Nanobody mutations against a cysteine-rich CPCC domain-containing protein

Target, a cysteine-rich CPCC domain-containing protein from Gammaproteobacteria: MVKDNKIMDRFVSMEKHGCPICGYSDITVLDDFNLTTYEICECCGSESGVEYDQYSTPEAITKVRNEWVVEKRCEWWGDKSSIPKDWVPYSQMKSAGIKVPNRD
Starting nanobody, the first working design, numbered sequentially from its first residue: DVQLVESGGGVVQPGGSLRLSCVASGYAVSSLGGGWYRQAPGKEREKVAHIRISGRTLYADSAKGRFTISRDESKNTVYLQMNSLRPEDTAAYYCRAYLSETNTLYWGQGTLVTVSS

Predicted complex (target, then binder):
């Protein structure tokens, strides 16, 4: 590996699988090289490489999530026929390890 | 280089249909993540439809039941079939493709769709 004289290396801690915004599991958001895939989450509509990228801070991710949760009221973005059976957005986020502010 | 050329836009009355085509060159369409976006004057560009490399399709709520995205590998083309068109569908429609090999997005130049009575 050749050292670059630019800014120091940035860590990529984002999971490759699963939407970091809403916790929807059937999406790959980073490829094998930790680069954004530009996949659109059918649940929240967020696009890897547009609304966030591999370097987005937890604060930036939270901002995007709050827009979906508060302004969009957790509305399914895609075709409503694709909504999983018994889908509950807060349960989905909890299963993905996402803590939603001011919610038990 | 990947190049994307849209066609099929035009003027149509409400309830009408159009089929948009996005011809790719430089790479097989089956190796590209593809999608259609639109932008009406004075509005932000919005996602309309996407087809994953796997062939799985995704639609914005505004498009489902009326629009169908598909691809034809023999013609290296991605289509957007638009039915039951409404005045609010009036926009410039853009094809987009993603090439993971180079981490590069490619956009077409757009094709104008006008739905007016």
């Amino acid at each position: 590996m050749v050292k670059d004289n630019k800014i120091m290396d940035r860590f990529v801690s984002m999971e490759k699988h699963g939407c970091p915004i809403c916790g929807y599991s059937d999406i790959t958001v980073l490829d094998d090289f930790n680069l954004t895939t530009y996949e659109i989450c059918e649940c929240c509509g967020s696009e890897s490489g547009v609304e966030y990228d591999q370097y987005s801070t937890p604060e930036a991710i939270t901002k995007v999530r709050n827009e979906w949760v508060v302004e969009k009221r957790c509305e399914w973005w895609g075709d409503k026929s694709s909504i999983p059976k018994d889908w509950v957005p807060y349960s989905q986020m909890k299963s993905a390890g996402i803590k939603v502010p001011n919610r038990d | 280089d990947v190049q994307l050329v849209e066609s099929g836009g035009g003027v149509v009355q409400p309830g009408g249909s159009l089929r948009l085509s996005c011809v790719a060159s430089g790479y097989a369409v089956s190796s590209l993540g593809g999608g259609w976006y639109r932008q009406a004057p004075g509005k932000e560009r919005e996602k309309v439809a996407h087809i994953r490399i796997s062939g799985r399709t995704l639609y914005a709520d505004s498009a489902k039941g009326r629009f169908t995205i598909s691809r034809d590998e023999s013609k290296n083309t991605v289509y957007l079939q638009m039915n039951s068109l409404r005045p609010e569908d009036t926009a410039a429609y853009y094809c987009r493709a993603y090439l993971s090999e180079t981490n590069t997005l490619y956009w077409g130049q757009g094709t104008l769709v006008t739905v007016s009575s």

All structures and binding outcomes here are computed, not measured, so experiments could tell a different story.

1. With Asn at position 98 and Val at position 103 (Tyr98Asn/Asn103Val), the predicted hold of the binder on the target is unchanged, and the working design stays as it was. Both positions lie in CDR3. In the working design, the binder's Tyr98 packs against the target's Thr37 and Tyr38, and its Asn103 against the target's Leu35. In the mutant, Asn98 keeps only Tyr38, while Val103 makes slight contact with Thr36 and Tyr38. Elsewhere, the binder's His50 gains a hydrogen bond to the backbone of the target's Tyr38, but the binder's Asp61 loses its salt bridge with the target's Lys80. These gains and losses may roughly cancel.

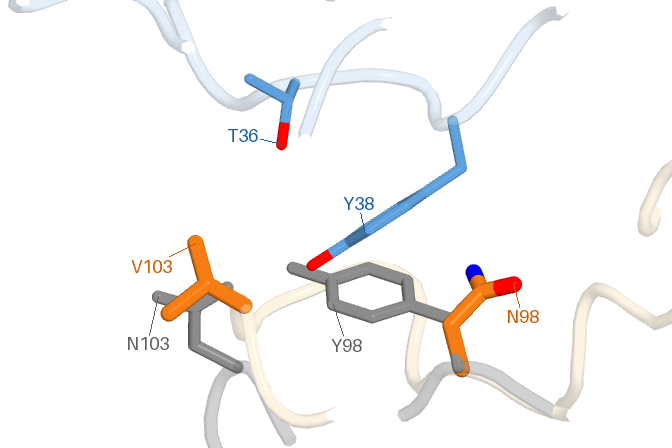
Close-up of Tyr98Asn/Asn103Val near target residues Thr36 and Tyr38, with the old side chains in gray, the new ones in orange and the target in blue. Only one of the repeated predictions is pictured each time, with dashes for its possible hydrogen bonds; the text goes by what most predictions agree on, which may be fewer bonds.

2. Our model suggests that Leu58His/Ser100Asn hinders recognition of the target, so neither mutation is kept. Leu58 sits in CDR2 and packs against the target's Glu42, a loop residue. Ser100, in CDR3, has no steady contact with the target. The mutant's interface is not modelled reliably, so the new contacts of His58 and Asn100 are unknown. Losing leucine's nonpolar surface may be part of the cost, though the two mutations are not tested apart.

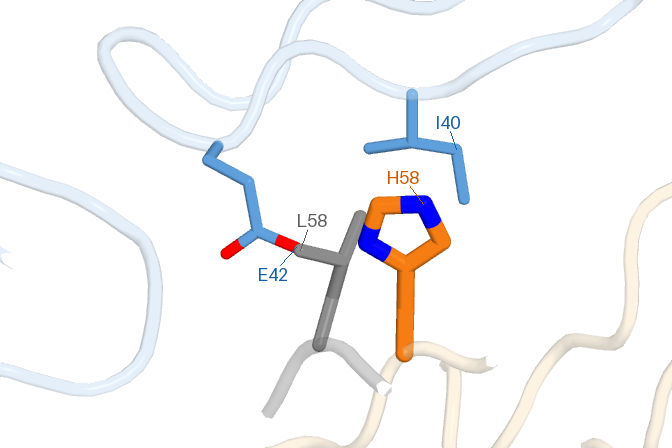
Close-up of Leu58His near target residues Ile40 and Glu42.

3. When Arg56Tyr/Tyr98Phe is applied, contact with the target should weaken, and the working design is retained. The binder's Arg56, in CDR2, forms salt bridges with the target's Asp26 and Glu42. Tyr98Phe is a milder change in CDR3, keeping the aromatic ring but removing its hydroxyl group. The model gives no dependable view of the altered interface. The likelier problem is at position 56, where tyrosine has no positive charge to offer two acidic partners, but the pairing leaves this open.

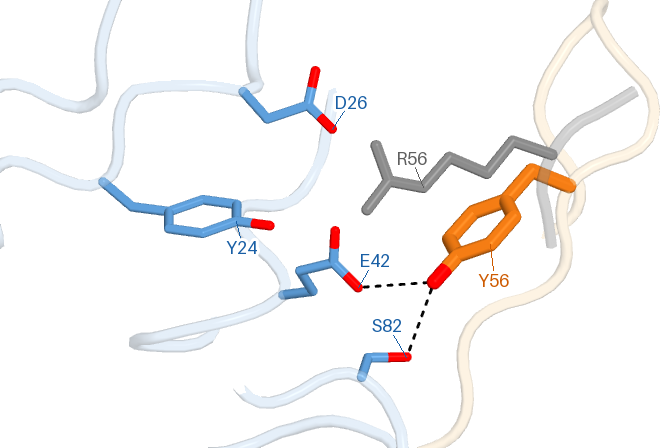
Close-up of Arg56Tyr near target residues Tyr24, Asp26 and Glu42.

4. Predicted affinity for the Leu58His/Asn103Val variant goes down, and the working design does not change. Leu58 again gives up its packing against the target's Glu42 for a more polar histidine, and Asn103 gives up its contact with the target's Leu35. How the new residues sit cannot be read with confidence. Val103 has already appeared beside Asn98 without a predicted loss, which points some suspicion at His58. That is only an inference, since His58 has not been tried alone.

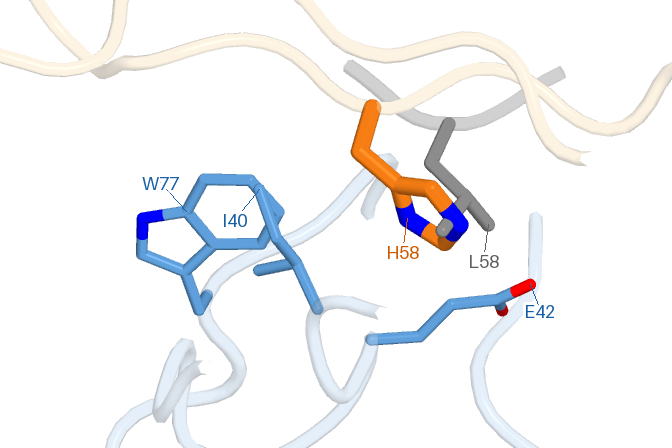
Close-up of Leu58His near target residues Ile40, Glu42 and Trp77.

5. With Arg56Trp/Asn103Lys, the hold of the binder on the target is predicted to loosen, and both mutations are dropped. Tryptophan is large and aromatic but uncharged, so it cannot replace the salt bridges that Arg56 makes with the target's Asp26 and Glu42. In CDR3, Lys103 places a positive charge where Asn103 had packed against the target's nonpolar Leu35. Either change could plausibly hurt. The mutant's contacts are too uncertain to say which matters more.

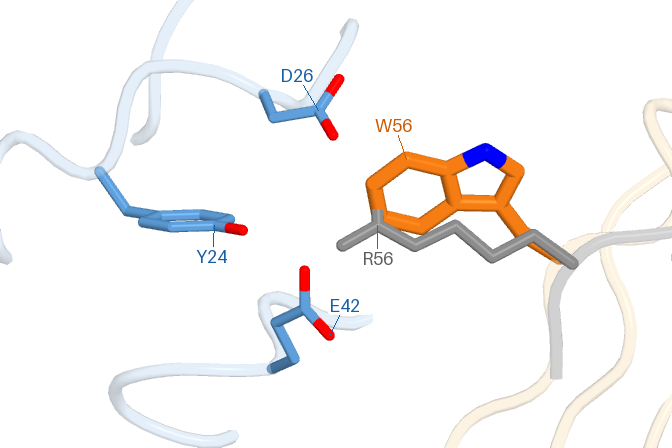
Close-up of Arg56Trp, laid onto the earlier design's pose, near target residues Tyr24, Asp26 and Glu42.

6. Our model suggests that Arg56Gln/Ser100Thr hinders recognition of the target, leaving the working design in place. Glutamine is polar and fairly long, but it is neutral, so the salt bridges from position 56 to the target's Asp26 and Glu42 should be lost. Ser100 had no steady contact to lose, and what Thr100 does is unclear because the new interface is poorly defined. Loss of charge at position 56 is again a reasonable suspect, though this mutant does not isolate it.

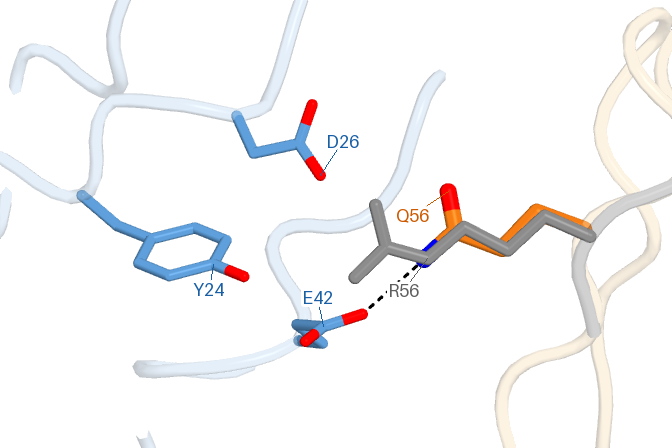
Close-up of Arg56Gln near target residues Tyr24, Asp26 and Glu42.

7. When Tyr98Leu/Ser100His is applied, contact with the target should persist unchanged, and the working design is kept. In CDR3, Leu98 still packs against the target's Tyr38 but no longer against Thr37, which His100 now meets only lightly. The binder's Lys64, a framework residue, trades its hydrogen bond to the backbone of the target's Gly78 for a salt bridge with Asp79. The binder's Asn103 also reaches Tyr38. The rearranged contacts may compensate for those that are lost.

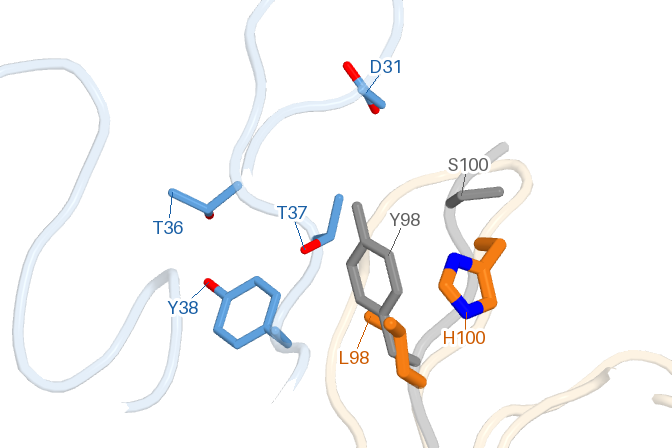
Close-up of Tyr98Leu/Ser100His near target residues Asp31, Thr36, Thr37 and Tyr38.

8. Predicted affinity for the Thr57Ile/Asn103His variant goes up, and both mutations are carried forward into a new working design. Position 57, in CDR2, has no steady contact with the target before or after the change. His103, in CDR3, keeps the packing of Asn103 against the target's Leu35 and adds hydrogen bonds to both the backbone and the side chain of Thr36. Those added polar contacts are a plausible source of the gain, but a contribution from Ile57 cannot be excluded.

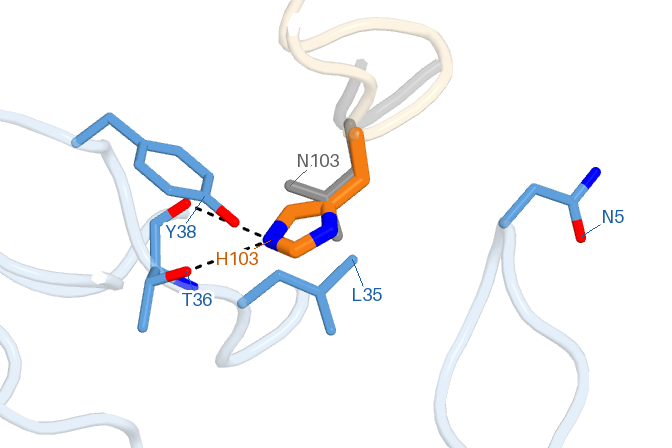
Close-up of Asn103His near target residues Leu35, Thr36 and Tyr38.

9. With Gly34Leu/Ile53Leu, the hold of the binder on the target is predicted to tighten, and the working design now includes both mutations. Gly34 lies in CDR1 and has no steady contact with the target, and neither does Leu34. Ile53, in CDR2, brushes the target's Glu39, while Leu53 makes no lasting contact at all. The listed contacts therefore do not explain the improvement, and the two mutations cannot be ranked against each other.

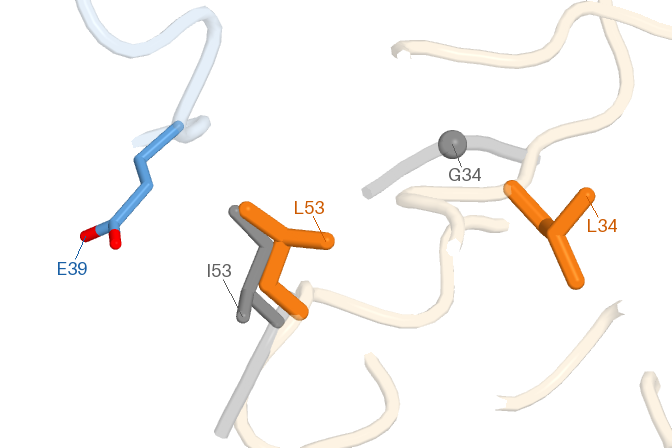
Close-up of Gly34Leu/Ile53Leu near target residue Glu39.

10. Our model suggests that Tyr98Trp/Leu105Gly hinders recognition of the target, so the working design stands. Both positions are in CDR3, and both original side chains pack against the target's Tyr38. Trp98 keeps that contact but loses Thr37, while Gly105 has no side chain with which to pack. The binder's Arg96 also loses its salt bridge with the target's Glu47, and His103 loses its packing against Tyr38. New hydrogen bonds from the binder's His50 and Asp61 to the target's backbone do not appear to make up for this.

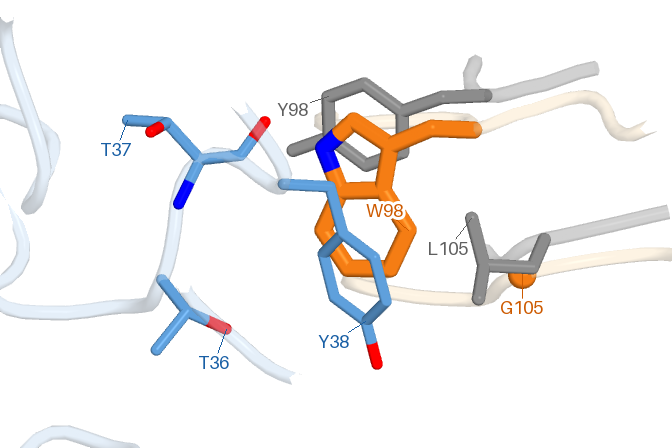
Close-up of Tyr98Trp/Leu105Gly near target residues Thr36, Thr37 and Tyr38.

11. When Leu58Tyr/Leu105Glu is applied, contact with the target should weaken greatly, and neither mutation is taken up. In the working design, Leu58 packs against the target's Glu42 and Trp77, and Leu105 against its Tyr38. Glu105 puts a negative charge where a nonpolar side chain had been, which may be costly. Tyr58 is bulkier and more polar than leucine. The interface of this mutant cannot be modelled with confidence, so the damage cannot be divided between the two.

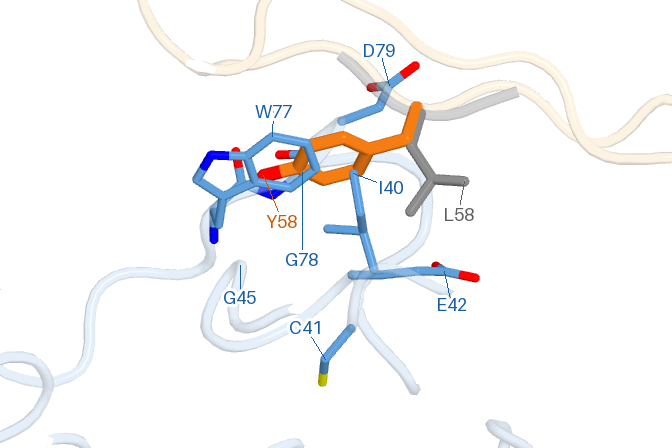
Close-up of Leu58Tyr, laid onto the earlier design's pose, near target residues Ile40, Glu42, Trp77 and Asp79.

12. Predicted affinity for the Tyr59Phe/Tyr98Ala variant goes down, and the working design is unaltered. Tyr59, in CDR2, lightly touches the target's Trp77, Gly78 and Asp79. Phe59 gains a backbone-to-backbone hydrogen bond with Asp79, and the binder's Asp61 now packs against the target's Lys80. In CDR3, Ala98 still meets the target's Tyr38 but loses Thr37. Alanine's small side chain offers less surface for packing, which may outweigh the gains, although Phe59 could also contribute to the loss.

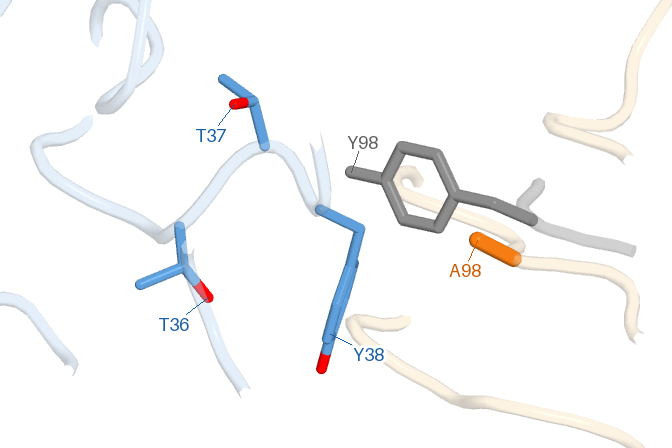
Close-up of Tyr98Ala near target residues Thr36, Thr37 and Tyr38.

13. With Tyr98Lys, the hold of the binder on the target is predicted to loosen greatly, and the mutation is rejected. This single change replaces an aromatic side chain, packed against the target's Thr37 and Tyr38, with a flexible, positively charged one. Where Lys98 settles is uncertain. Asn98 and Leu98 both appeared earlier in mutants with no predicted loss, so the missing ring alone is a weak explanation. The added charge is a better candidate.

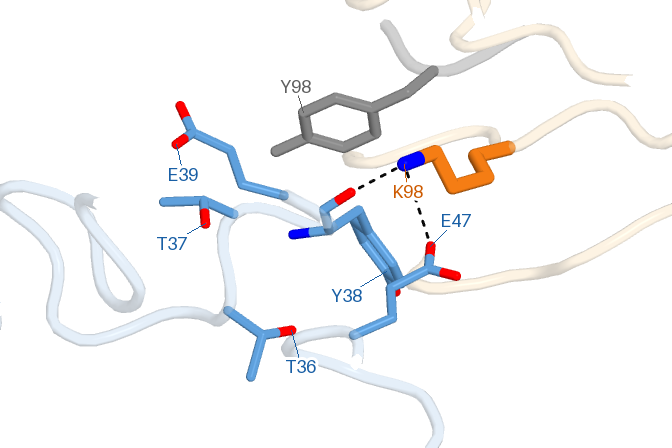
Close-up of Tyr98Lys near target residues Thr36, Thr37, Tyr38 and Glu47.

14. Our model suggests that Arg96Asn/His103Ser strongly hinders recognition of the target, and the working design remains. Arg96, in CDR3, forms a salt bridge with the target's Glu47, whereas neutral Asn96 only grazes it. Ser103 keeps some packing against the target's Leu35 and gains a hydrogen bond to Asp31, but loses the hydrogen bonds to Thr36 and the packing against Tyr38 that His103 provided. Lost charge pairing and lost histidine contacts may both contribute, and their shares are unknown.

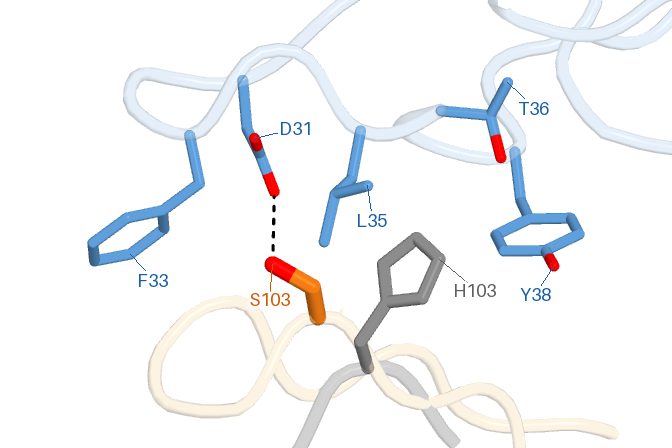
Close-up of His103Ser near target residues Asp31, Leu35, Thr36 and Tyr38.

15. When Arg52Asn is applied, contact with the target should weaken, and Arg52 is kept. In the working design, this CDR2 arginine packs against the target's Glu39, forms a salt bridge with it, and hydrogen-bonds to the backbone of Ile40. Asn52 retains only the packing. The binder's His103 also loses its hydrogen bonds to the target's Thr36, while the binder's Lys47 gains a salt bridge with the target's Glu47. Because Arg52Asn is made alone, the predicted loss belongs to it, probably through the missing positive charge.

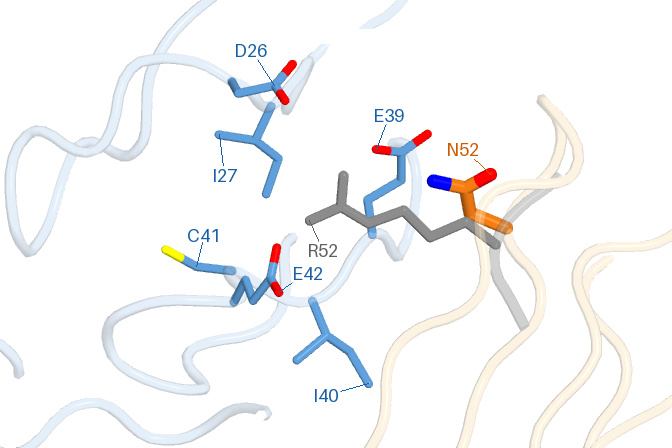
Close-up of Arg52Asn near target residues Asp26, Glu39, Ile40 and Glu42.

16. Predicted affinity for the Tyr59Leu/Arg96His variant goes down sharply, so the working design is unchanged. Leu59 replaces a tyrosine that lightly touches the target's Trp77, Gly78 and Asp79. His96 replaces the arginine that pairs with the target's Glu47, and histidine is a less dependable carrier of positive charge. That may account for some of the loss, but the mutant's contacts are not clearly resolved and the two mutations are not separated.

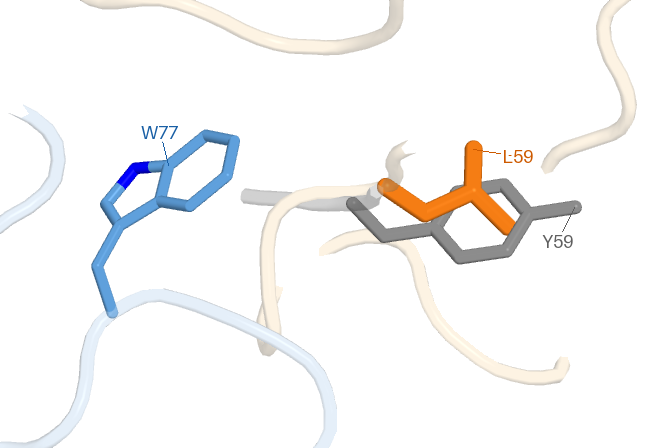
Close-up of Tyr59Leu near target residue Trp77.

17. With Tyr59His, the hold of the binder on the target is predicted to tighten greatly, and the mutation joins the working design. His59 forms a backbone-to-backbone hydrogen bond with the target's Asp79, and the binder's Asp61 gains packing against the target's Lys80. Both features also appeared with Phe59 in a mutant that was predicted to bind less well, so they cannot fully explain the gain. The credit does belong to this single mutation, but its cause remains open.

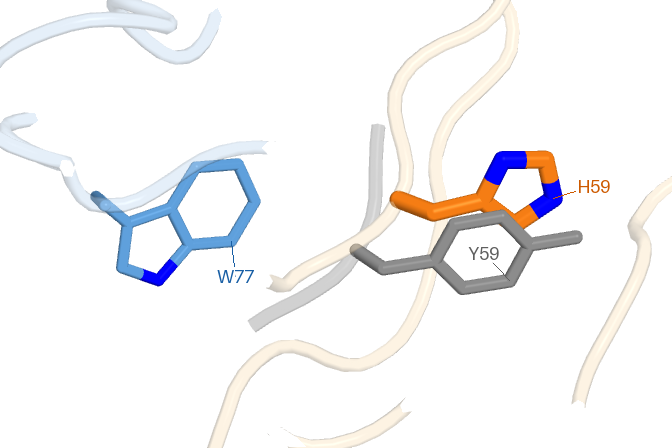
Close-up of Tyr59His near target residue Trp77.

The best design overall is the working design after Tyr59His. It differs from the starting nanobody by Gly34Leu, Ile53Leu, Thr57Ile, Tyr59His and Asn103His, and is predicted to bind far better.

Final design: DVQLVESGGGVVQPGGSLRLSCVASGYAVSSLGLGWYRQAPGKEREKVAHIRLSGRILHADSAKGRFTISRDESKNTVYLQMNSLRPEDTAAYYCRAYLSETHTLYWGQGTLVTVSS

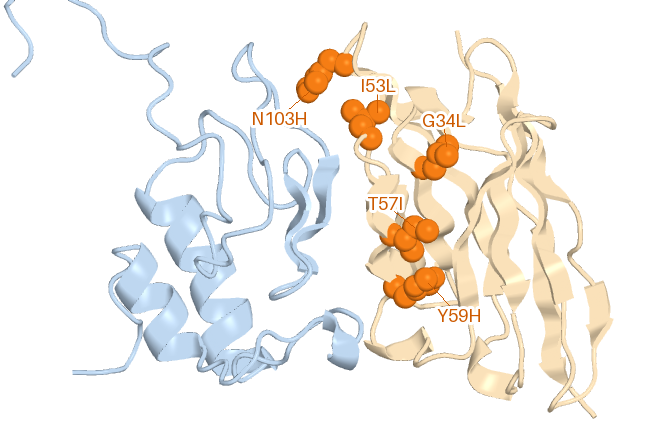
The whole final complex, with the target in pale blue, the binder in pale orange and the side chains that differ from the start as orange spheres.

What this target wants from a binder

The predictions favor positive charge opposite the target's acidic residues. Arg52 faces Glu39, and its replacement by asparagine alone is predicted to weaken binding. Arg56 faces Asp26 and Glu42, and Arg96 faces Glu47. Every replacement tried at these two positions accompanies a predicted loss, but always with a second mutation, so the case for keeping them is strong rather than settled. Lys47, never varied, pairs with Glu51.

Around the target's Leu35, Tyr38 and Trp77, the predictions favor side chains that pack well. Leucine looks best kept at positions 58 and 105, though its replacements were only tested in pairs. Position 98 tolerates some variety, since asparagine and leucine each appear in mutants with unchanged predicted binding, but lysine there is expected to be very harmful. At position 103, histidine combines packing with hydrogen bonds to Thr36 and is the favored choice so far.

Position 59 favors histidine, for reasons the contacts do not reveal. Gly34Leu, Ile53Leu and Thr57Ile belong to improved mutants without making steady contacts themselves, so their individual value is unproven. The main things to avoid are neutralizing the arginines, placing charge at position 98 and, more tentatively, giving up the leucines that pack against the target.